# Design review: a minibinder against rat galectin-5

The target was galectin-5 from Rattus norvegicus.

Target sequence: SSFSTQTPYPNLAVPFFTSIPNGLYPSKSIVISGVVLSDAKRFQINLRCGGDIAFHLNPRFDENAVVRNTQINNSWGPEERSLPGSMPFSRGQRFSVWILCEGHCFKVAVDGQHICEYSHRLMNLPDINTLEVAGDIQLTHVET

Starting binder sequence: MLSPEEAKRYAKLYKDHIKELRKYDPEKADEFEKLLKKYEELGAESPEGRRLIFKAMMGIVFELSKYQ

Backbone model:
Amino acid sequence: SSFSTQTPYPNLAVPFFTSIPNGLYPSKSIVISGVVLSDAKRFQINLRCGGDIAFHLNPRFDENAVVRNTQINNSWGPEERSLPGSMPFSRGQRFSVWILCEGHCFKVAVDGQHICEYSHRLMNLPDINTLEVAGDIQLTHVET
Amino acid sequence: MLSPEEAKRYAKLYKDHIKELRKYDPEKADEFEKLLKKYEELGAESPEGRRLIFKAMMGIVFELSKYQ
């Protein structure tokens, strides 16, 4: 008889956590790719500083919005929701999210289109050293 | 990694981005055009080509963001 051996693949099970080596700094980019589930309600990408969330990027299909915010001591700040056009994510869609850290802000692009900037609210960029991805997606690629 | 079909879509959009960037910075647009030529030599069926066009797209999108 023969035994089949499954080759290990990177485990991208959601919720997904990984370190950002050396944290953030101007010019650092992060790429997250996946597929939005067919019945998705929401998903989130969080750039964390300890227990705080420096940058929360939260597509909400049930609100037709992409919410951005920061959480400090379990308390959310003011939401930012502006977009240059329509919702850049769709249920069932493959996507790539690009987050570029600049000195004063994060720039976010989806599938080759810039969608927003987010001014830094937590300023100690090297302490922002953990990526979390959660919610209604299948994660296919992460690059820190 | 982009699929070959995704890479072809990226290359098409990338050409539009070059055209837009040329309005603001023709020298920089020429630099990105060189990357497109290299992608075209490698082709969408090449993993190296697909990685190239992906990184090139990241670069030009964020370069254009300086003007928007």
């Amino acid at each position: 008889s023969s035994f089949s051996t499954q080759t290990p693949y990177p485990n991208l099970a959601v919720p997904f956590f990984t370190s950002i080596p050396n944290g953030l700094y101007p010019s650092k980019s992060i790429v997250i790719s996946g597929v939005v589930l067919s019945d998705a309600k929401r998903f989130q990408i969080n750039l964390r500083c300890g227990g705080d969330i420096a940058f929360h990027l939260n597509p909400r299909f049930d609100e037709n919005a992409v919410v951005r915010n920061t959480q400090i001591n379990n308390s959310w700040g003011p939401e930012e929701r502006s977009l240059p056009g329509s919702m850049p994510f769709s249920r069932g869609q493959r996507f790539s999210v690009w987050i570029l850290c600049e000195g004063h802000c994060f720039k976010v692009a989806v599938d080759g289109q810039h969608i927003c900037e987010y001014s830094h609210r937590l300023m100690n960029l090297p302490d922002i050293n953990t990526l979390e991805v959660a919610g209604d997606i299948q994660l296919t690629h992460v690059e820190t | 990694m982009l699929s070959p079909e995704e890479a072809k879509r990226y290359a098409k959009l990338y050409k539009d981005h070059i055209k837009e960037l040329r309005k603001y910075d023709p020298e920089k647009a020429d630099e990105f055009e060189k990357l497109l030529k290299k992608y075209e030599e490698l082709g969408a069926e090449s993993p190296e080509g697909r990685r190239l066009i992906f990184k090139a797209m990241m670069g030009i999108v964020f370069e254009l963001s300086k003007y928007q």

All structures and binding effects described here were computed, not measured.

## The binder's first and third helices

The first variant carried Leu13→Met in helix 1. The starting binder had no reliable placement on the target, so Leu13 had no assignable contacts. The predicted outcome for target engagement was no change, and the starting design remained the incumbent. Exchanging one hydrophobic side chain for another left the placement unresolved.

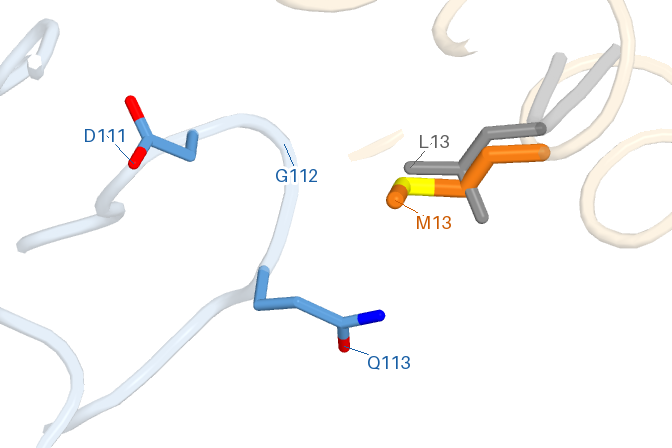
Leu13→Met, with the old side chain in gray, the new one in orange and target Asp111, Gly112 and Gln113 in blue. Dashes in these pictures mark polar contacts in a single prediction; a bond that most other predictions lack is treated as absent in the text.

His17→Arg changed another helix 1 residue with no assignable partner. The modelled association was on par with the incumbent's, and the edit was dropped. The longer, positively charged side chain brought no dependable docking arrangement.

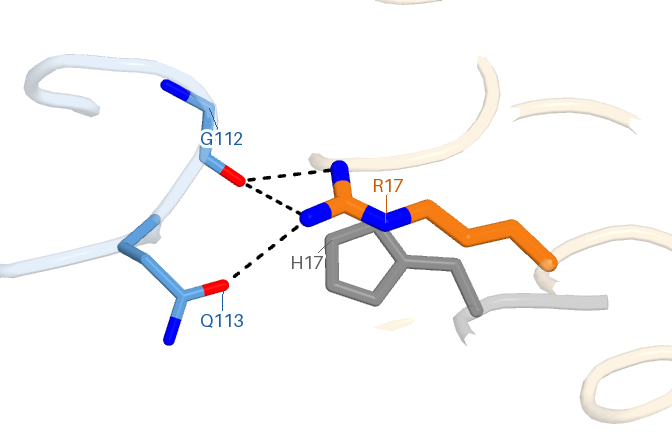
His17→Arg, shown with target Gly112 and Gln113.

Tyr10→Gln + Phe54→Leu + Met58→Ile changed one residue in helix 1 and two in helix 3, none with defined contacts. This variant was predicted to bind far better and became the incumbent. Binder Leu54 now rested against target Trp98, Ile58 met target Ser29 and Trp98, and Gln10 only grazed Trp98. Compact aliphatic side chains plausibly let helix 3 settle against the broad indole ring, although no single edit could be credited.

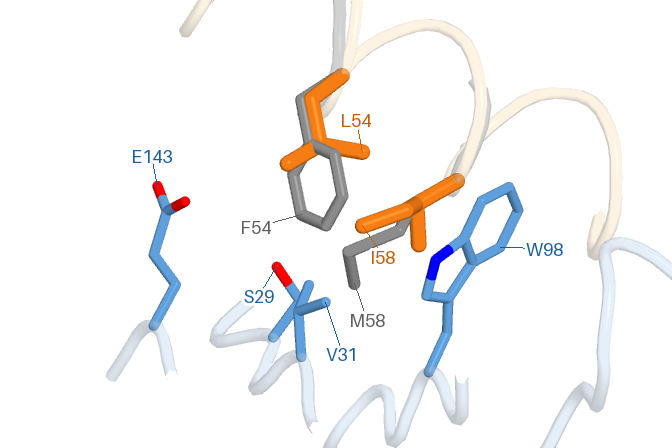
Phe54→Leu + Met58→Ile with target Ser29, Val31, Trp98 and Glu143, the old binder overlaid on the new pose.

## The edge at target Lys107 and the supporting helices

In Ser65→Ala + Lys66→Glu, the old serine lay against target His114, while the lysine had no lasting partner. Predicted binding came out slightly stronger than for the incumbent, and both edits were kept. Ala65 retained the His114 contact, and Glu66 formed a salt bridge with target Lys107. The charge reversal may have supplied the gain, tempered by the nearby negative charge of target Glu117, but it was not tested alone.

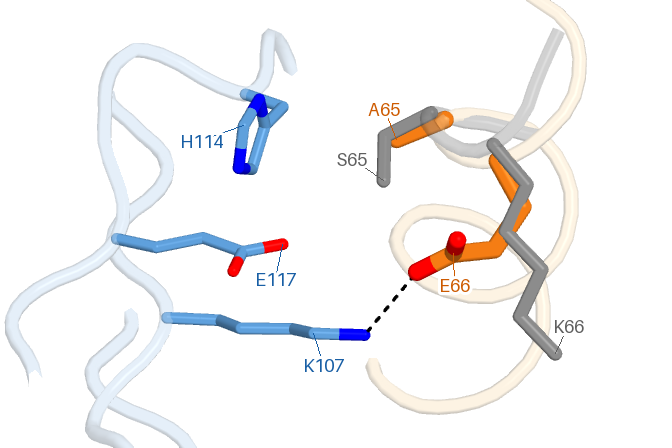
Ser65→Ala + Lys66→Glu beside target Lys107, His114 and Glu117.

Leu13→Lys + Lys38→Glu + Ile53→Leu altered one residue in each helix, none in steady contact with the target. The edits were estimated to boost binding slightly and were carried forward. The new side chains also stayed off the target, although binder Val61 gained a contact with target Gly112. A small adjustment of the helical bundle was one possible explanation.

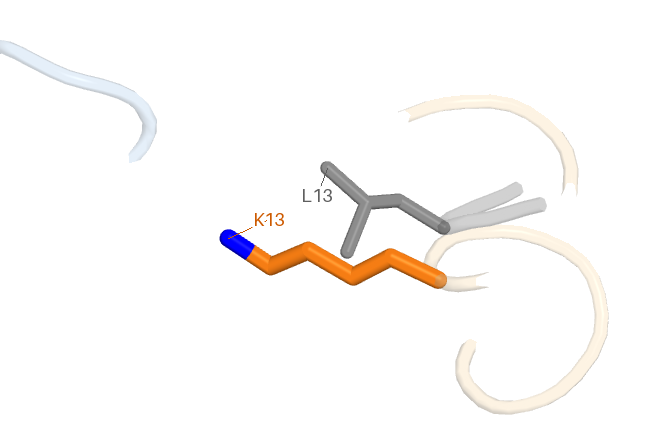
Leu13→Lys, with no target residue near enough to draw.

Gln10→Lys + His17→Lys + Ala65→Pro replaced two helix 1 residues without stable contacts and the alanine touching target His114. Against the incumbent, predicted binding was far weaker, and the variant was discarded. Neither lysine engaged the target, Pro65 lost His114, and the bridge from binder Glu66 to target Lys107 disappeared. New contacts elsewhere, including a backbone hydrogen bond between binder Tyr67 and target His114, did not compensate. Proline lacks the amide hydrogen used in helical bonding, so it may have distorted the end of helix 3.

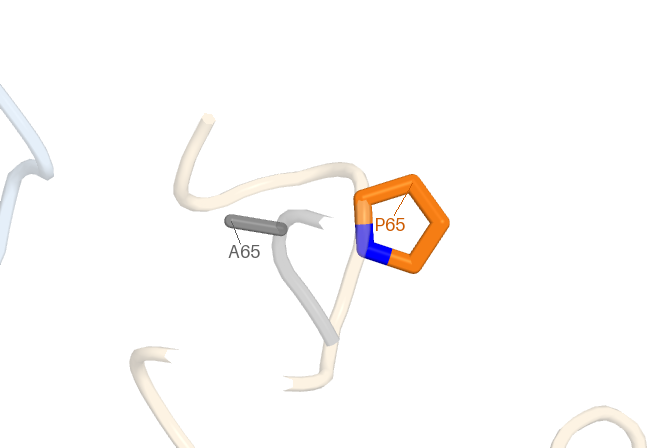
Ala65→Pro, with the old binder overlaid on the new pose and no target residue within drawing range.

Next came Met1→Leu + Ile58→Phe + Phe62→Tyr. The backbone of Met1 had hydrogen-bonded to target His141, Ile58 had touched target Ser29 and Trp98, and Phe62 had nestled among target Leu100, Lys107, Val108, Ala109 and His114. The predicted outcome for engagement was a large loss, so the incumbent stayed. The binder could no longer be placed reliably. Extra bulk at 58 or a hydroxyl in the largely nonpolar site around 62 could have been responsible.

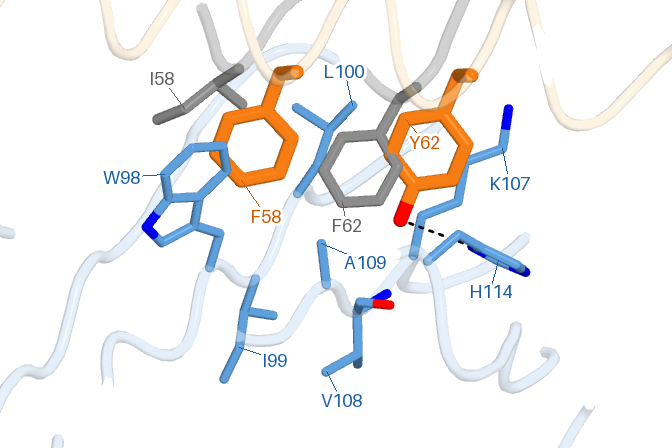
Ile58→Phe + Phe62→Tyr, with target residues including Trp98, Leu100, Lys107, Ala109 and His114.

Ile60→Val shortened a helix 3 residue that had no persistent target contact. The computed association was on par with the incumbent's, and Ile60 was retained. Val60 likewise stayed off the target, which probably explained the tolerance. Binder Pro4, Glu5 and Glu45 picked up contacts with the target's N-terminal residues, to no evident benefit.

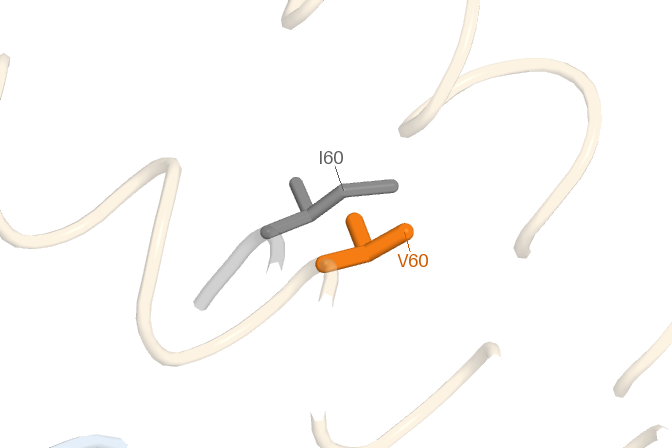
Ile60→Val, with no target residue close enough to show.

Met57→Phe + Ala65→Thr + Glu66→Asp changed residues that contacted target Trp98, His114 and Lys107, respectively. The variant was predicted to bind far worse and was set aside. Each new residue kept its partner, and binder Arg51 gained a salt bridge with target Glu143. However, binder Leu54 lost Trp98, Val61 lost target Gly112, and Lys55 approached the like-charged target Lys28. The bulkier ring, the β-branched threonine or the shorter acid may have shifted the helix.

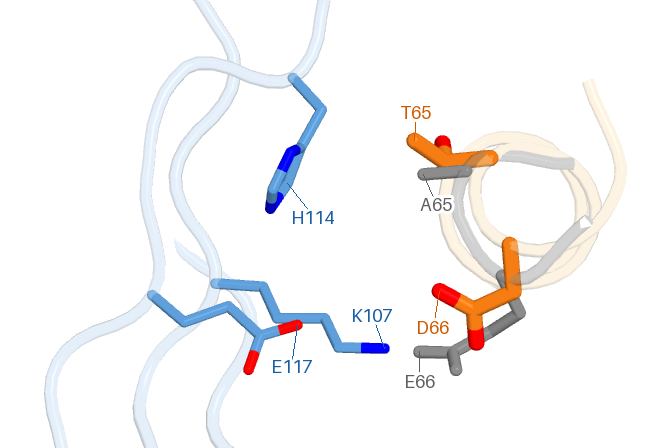
Ala65→Thr + Glu66→Asp near target Lys107, His114 and Glu117.

## The hydrophobic face of helix 3

Leu54→Gln + Phe62→Glu + Ala65→Gln put polar side chains where the binder had met target Trp98, the patch around Leu100, and His114. Modelled binding came out far weaker than for the incumbent, and none of the edits was kept. No credible bound arrangement remained. Losing nonpolar surface and bringing a carboxylate to a hydrophobic patch were likely causes, though their shares could not be separated.

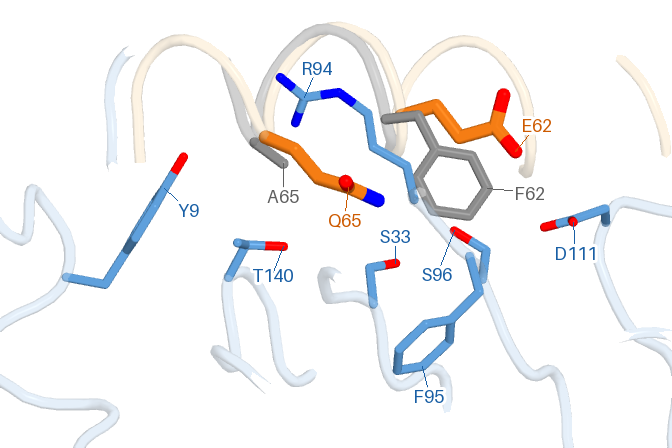
Phe62→Glu + Ala65→Gln with target residues including Arg94, Phe95 and Ser96, the old binder overlaid on the new pose.

Arg51→Asn + Phe62→Ala replaced an arginine that brushed target Glu143 and the ring that lay between target Leu100 and His114. The pair was estimated to diminish binding greatly and was dropped. The binder's position became uncertain. Removal of the ring seemed the likelier cause, since its contacts had been much more extensive than the arginine's.

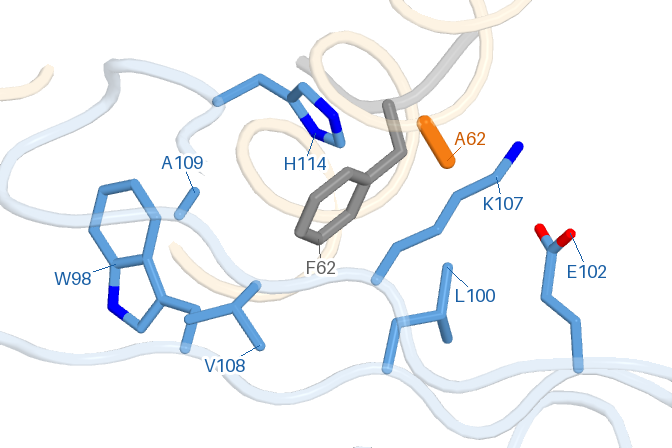
Phe62→Ala, with target residues including Trp98, Leu100, Val108, Ala109 and His114.

Ser3→Thr + Leu54→Phe + Ala65→Ser changed a loop residue with no regular partner, the leucine on target Trp98 and the alanine on target His114. Relative to the incumbent, expected binding was far weaker, and the edits were not adopted. Phe54 touched target Val31 and Trp98, and Ser65 still met His114, but binder Met1 lost its hydrogen bond to target His141 and Val61 lost target Gly112. Because Ser65 had been tolerated earlier, suspicion fell on the larger ring at 54, which may have changed how the helix sat.

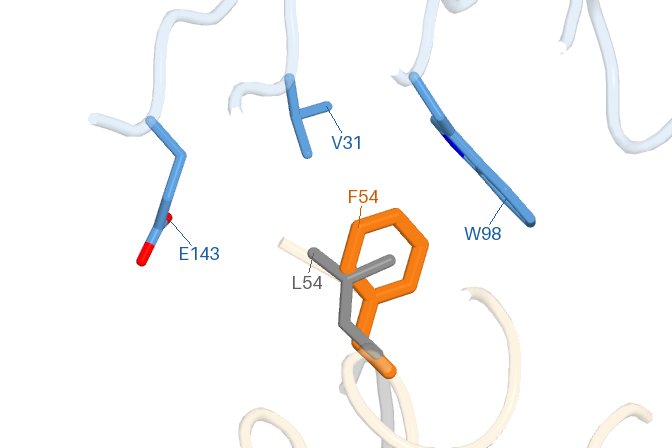
Leu54→Phe beside target Val31, Trp98 and Glu143.

Met1→Trp + Phe62→Leu + Glu66→Tyr involved the residue bonded to target His141, the ring on the target's Leu100 patch and the acid paired with target Lys107. For target engagement, the computed outcome was a large loss, leaving the incumbent in place. No trustworthy pose emerged. Leucine may have filled the patch less well than a flat ring, and tyrosine could not form the salt bridge, but the bulky Trp1 might also have contributed.

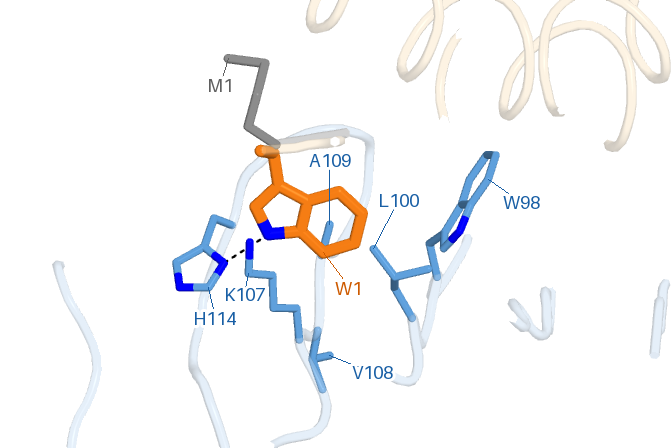
Met1→Trp with target residues including Trp98, Leu100 and His114, the old binder overlaid on the new pose.

## Across the target strands from His114 to Trp98

Ala65→His changed only the small residue lying against target His114. The predicted association was slightly favored over the incumbent's, and this variant took its place. His65 kept that contact and added a hydrogen bond to His114, while binder Arg51 settled more closely against target Glu143. The imidazole probably helped by supplying a polar partner within reach of the target's histidine.

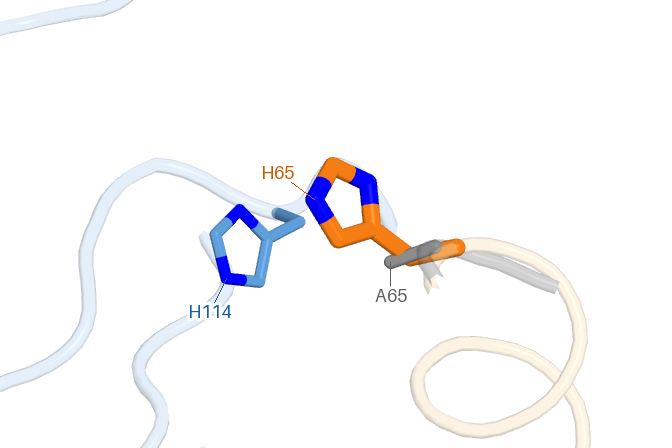
Ala65→His next to target His114.

Met57→Leu altered one of the side chains resting on target Trp98. The variant was predicted to bind worse, so Met57 stayed. Leu57 still touched Trp98, binder Phe62 now reached it too, and Lys55 hydrogen-bonded to target Ser29, while Arg51 lost target Glu143. These contacts did not clearly explain the loss; flexible, unbranched methionine may simply have followed the indole surface better.

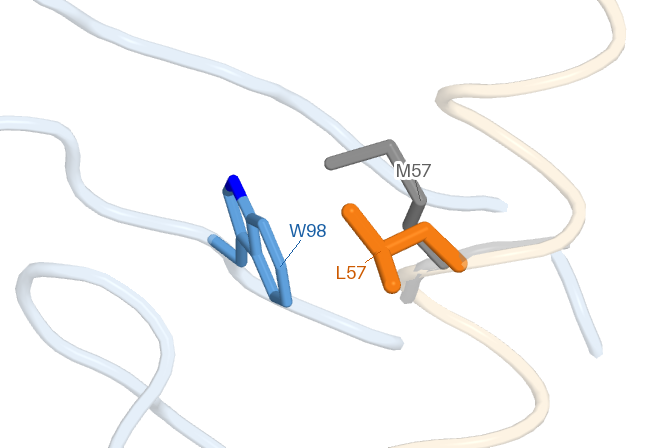
Met57→Leu against target Trp98.

Phe62→Asp exchanged the ring contacting target Leu100, Lys107, Val108, Ala109 and His114 for a short acid. Computed binding came out far weaker than for the incumbent, and Phe62 was retained. This edit alone left the binder without a reliable placement. Together with the earlier variants at 62, it suggested that a nonpolar aromatic ring there anchored the interface.

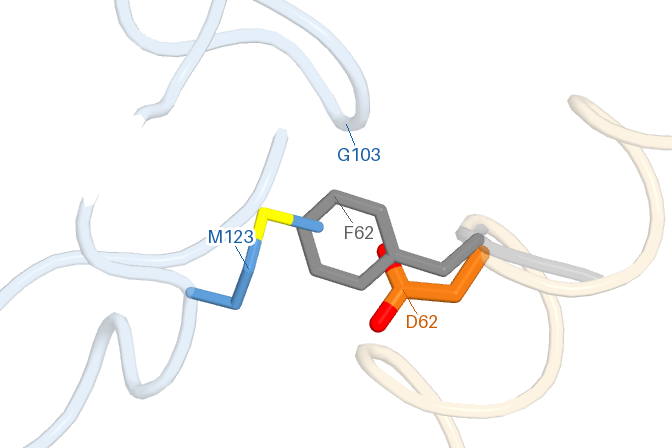
Phe62→Asp with target Gly103 and Met123, the old binder overlaid on the new pose.

In Val61→Phe + His65→Asn, the valine had touched target Trp98 and the histidine had hydrogen-bonded to target His114. The pair was estimated to diminish binding and was not kept. Phe61 spread across target Trp98, Ala109, Gly112, Gln113 and His114, but binder Leu54 lost Trp98 and Glu63 came near the like-charged target Glu102. Asn65 touched His114 without the hydrogen bond. The ring's wider reach may have been outweighed by a displaced helix or by that missing bond.

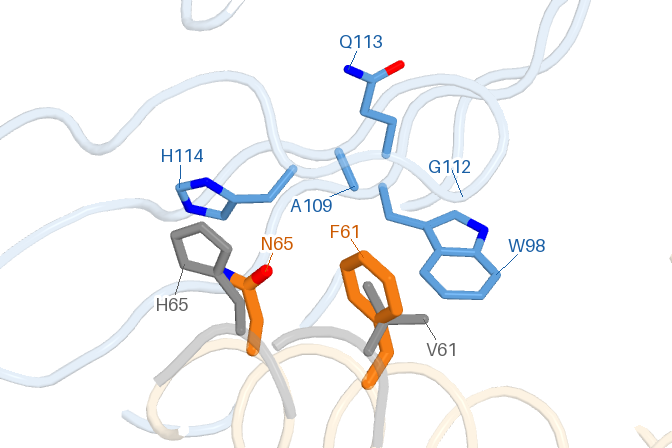
Val61→Phe + His65→Asn among target Trp98, Ala109, Gly112, Gln113 and His114.

Arg51→Tyr + Ile58→Trp replaced the arginine against target Glu143 and the isoleucine against target Ser29 and Trp98. Compared with the incumbent, predicted binding was far weaker, and both edits were discarded. The binder had no well-defined position. As with phenylalanine earlier, a large ring may not have fitted at 58, although neither substitution was tested alone.

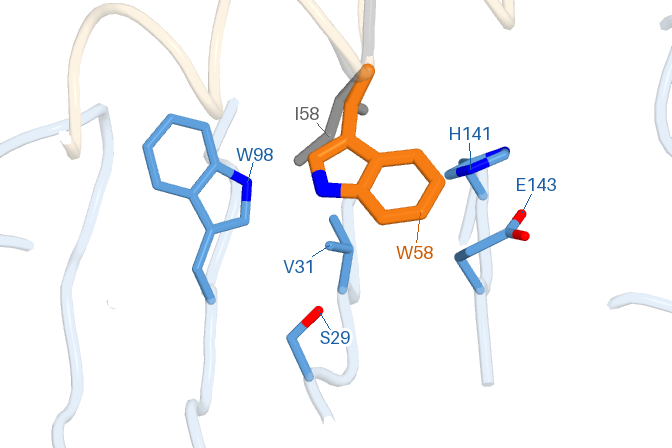
Ile58→Trp with target Ser29, Val31, Trp98, His141 and Glu143, the old binder overlaid on the new pose.

## The interface as a whole

The best design overall was the incumbent established by Ala65→His, which had a confidently modelled interface and was predicted to bind far better than the start. Its net edits were Tyr10→Gln + Leu13→Lys + Lys38→Glu + Ile53→Leu + Phe54→Leu + Met58→Ile + Ser65→His + Lys66→Glu.

Final binder sequence: MLSPEEAKRQAKKYKDHIKELRKYDPEKADEFEKLLKEYEELGAESPEGRRLLLKAMIGIVFELHEYQ

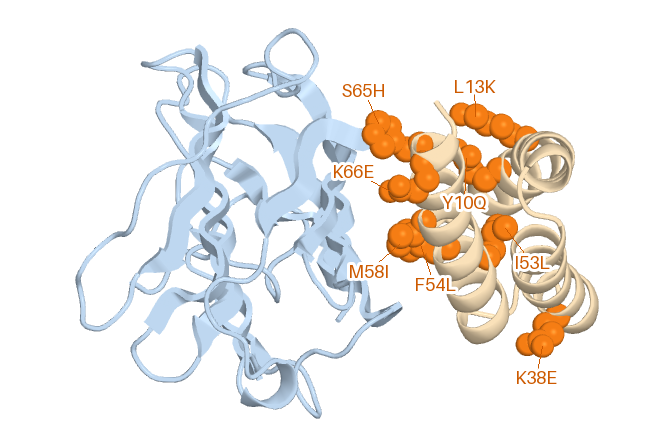
The final complex, with the target in pale blue, the binder in pale orange and side chains that differ from the start as orange spheres.

The predictions favored a binder that laid the hydrophobic face of helix 3 across the target's strands. Binder Phe62 covered target Leu100, Lys107, Val108, Ala109 and His114, and every variant that replaced it lost its defined pose. Around target Trp98, the preference was for nonaromatic hydrophobic side chains: leucine at binder position 54, methionine rather than leucine at 57, isoleucine at 58 and valine at 61.

At the edges, the predictions favored histidine at 65 for a hydrogen bond to target His114 and glutamate at 66 for a salt bridge with target Lys107. Binder Met1 and Arg51 contacted target His141 and Glu143, respectively, though their separate value was not established.

The changes to avoid were replacing Phe62, placing aromatic rings at 54, 57, 58 or 61, making the hydrophobic face polar, and putting proline at 65. Most of these cautions rested on combined edits. Several variants gained contacts yet fell in predicted binding, so preserving the fit of helix 3 appeared to matter more than touching more of the target.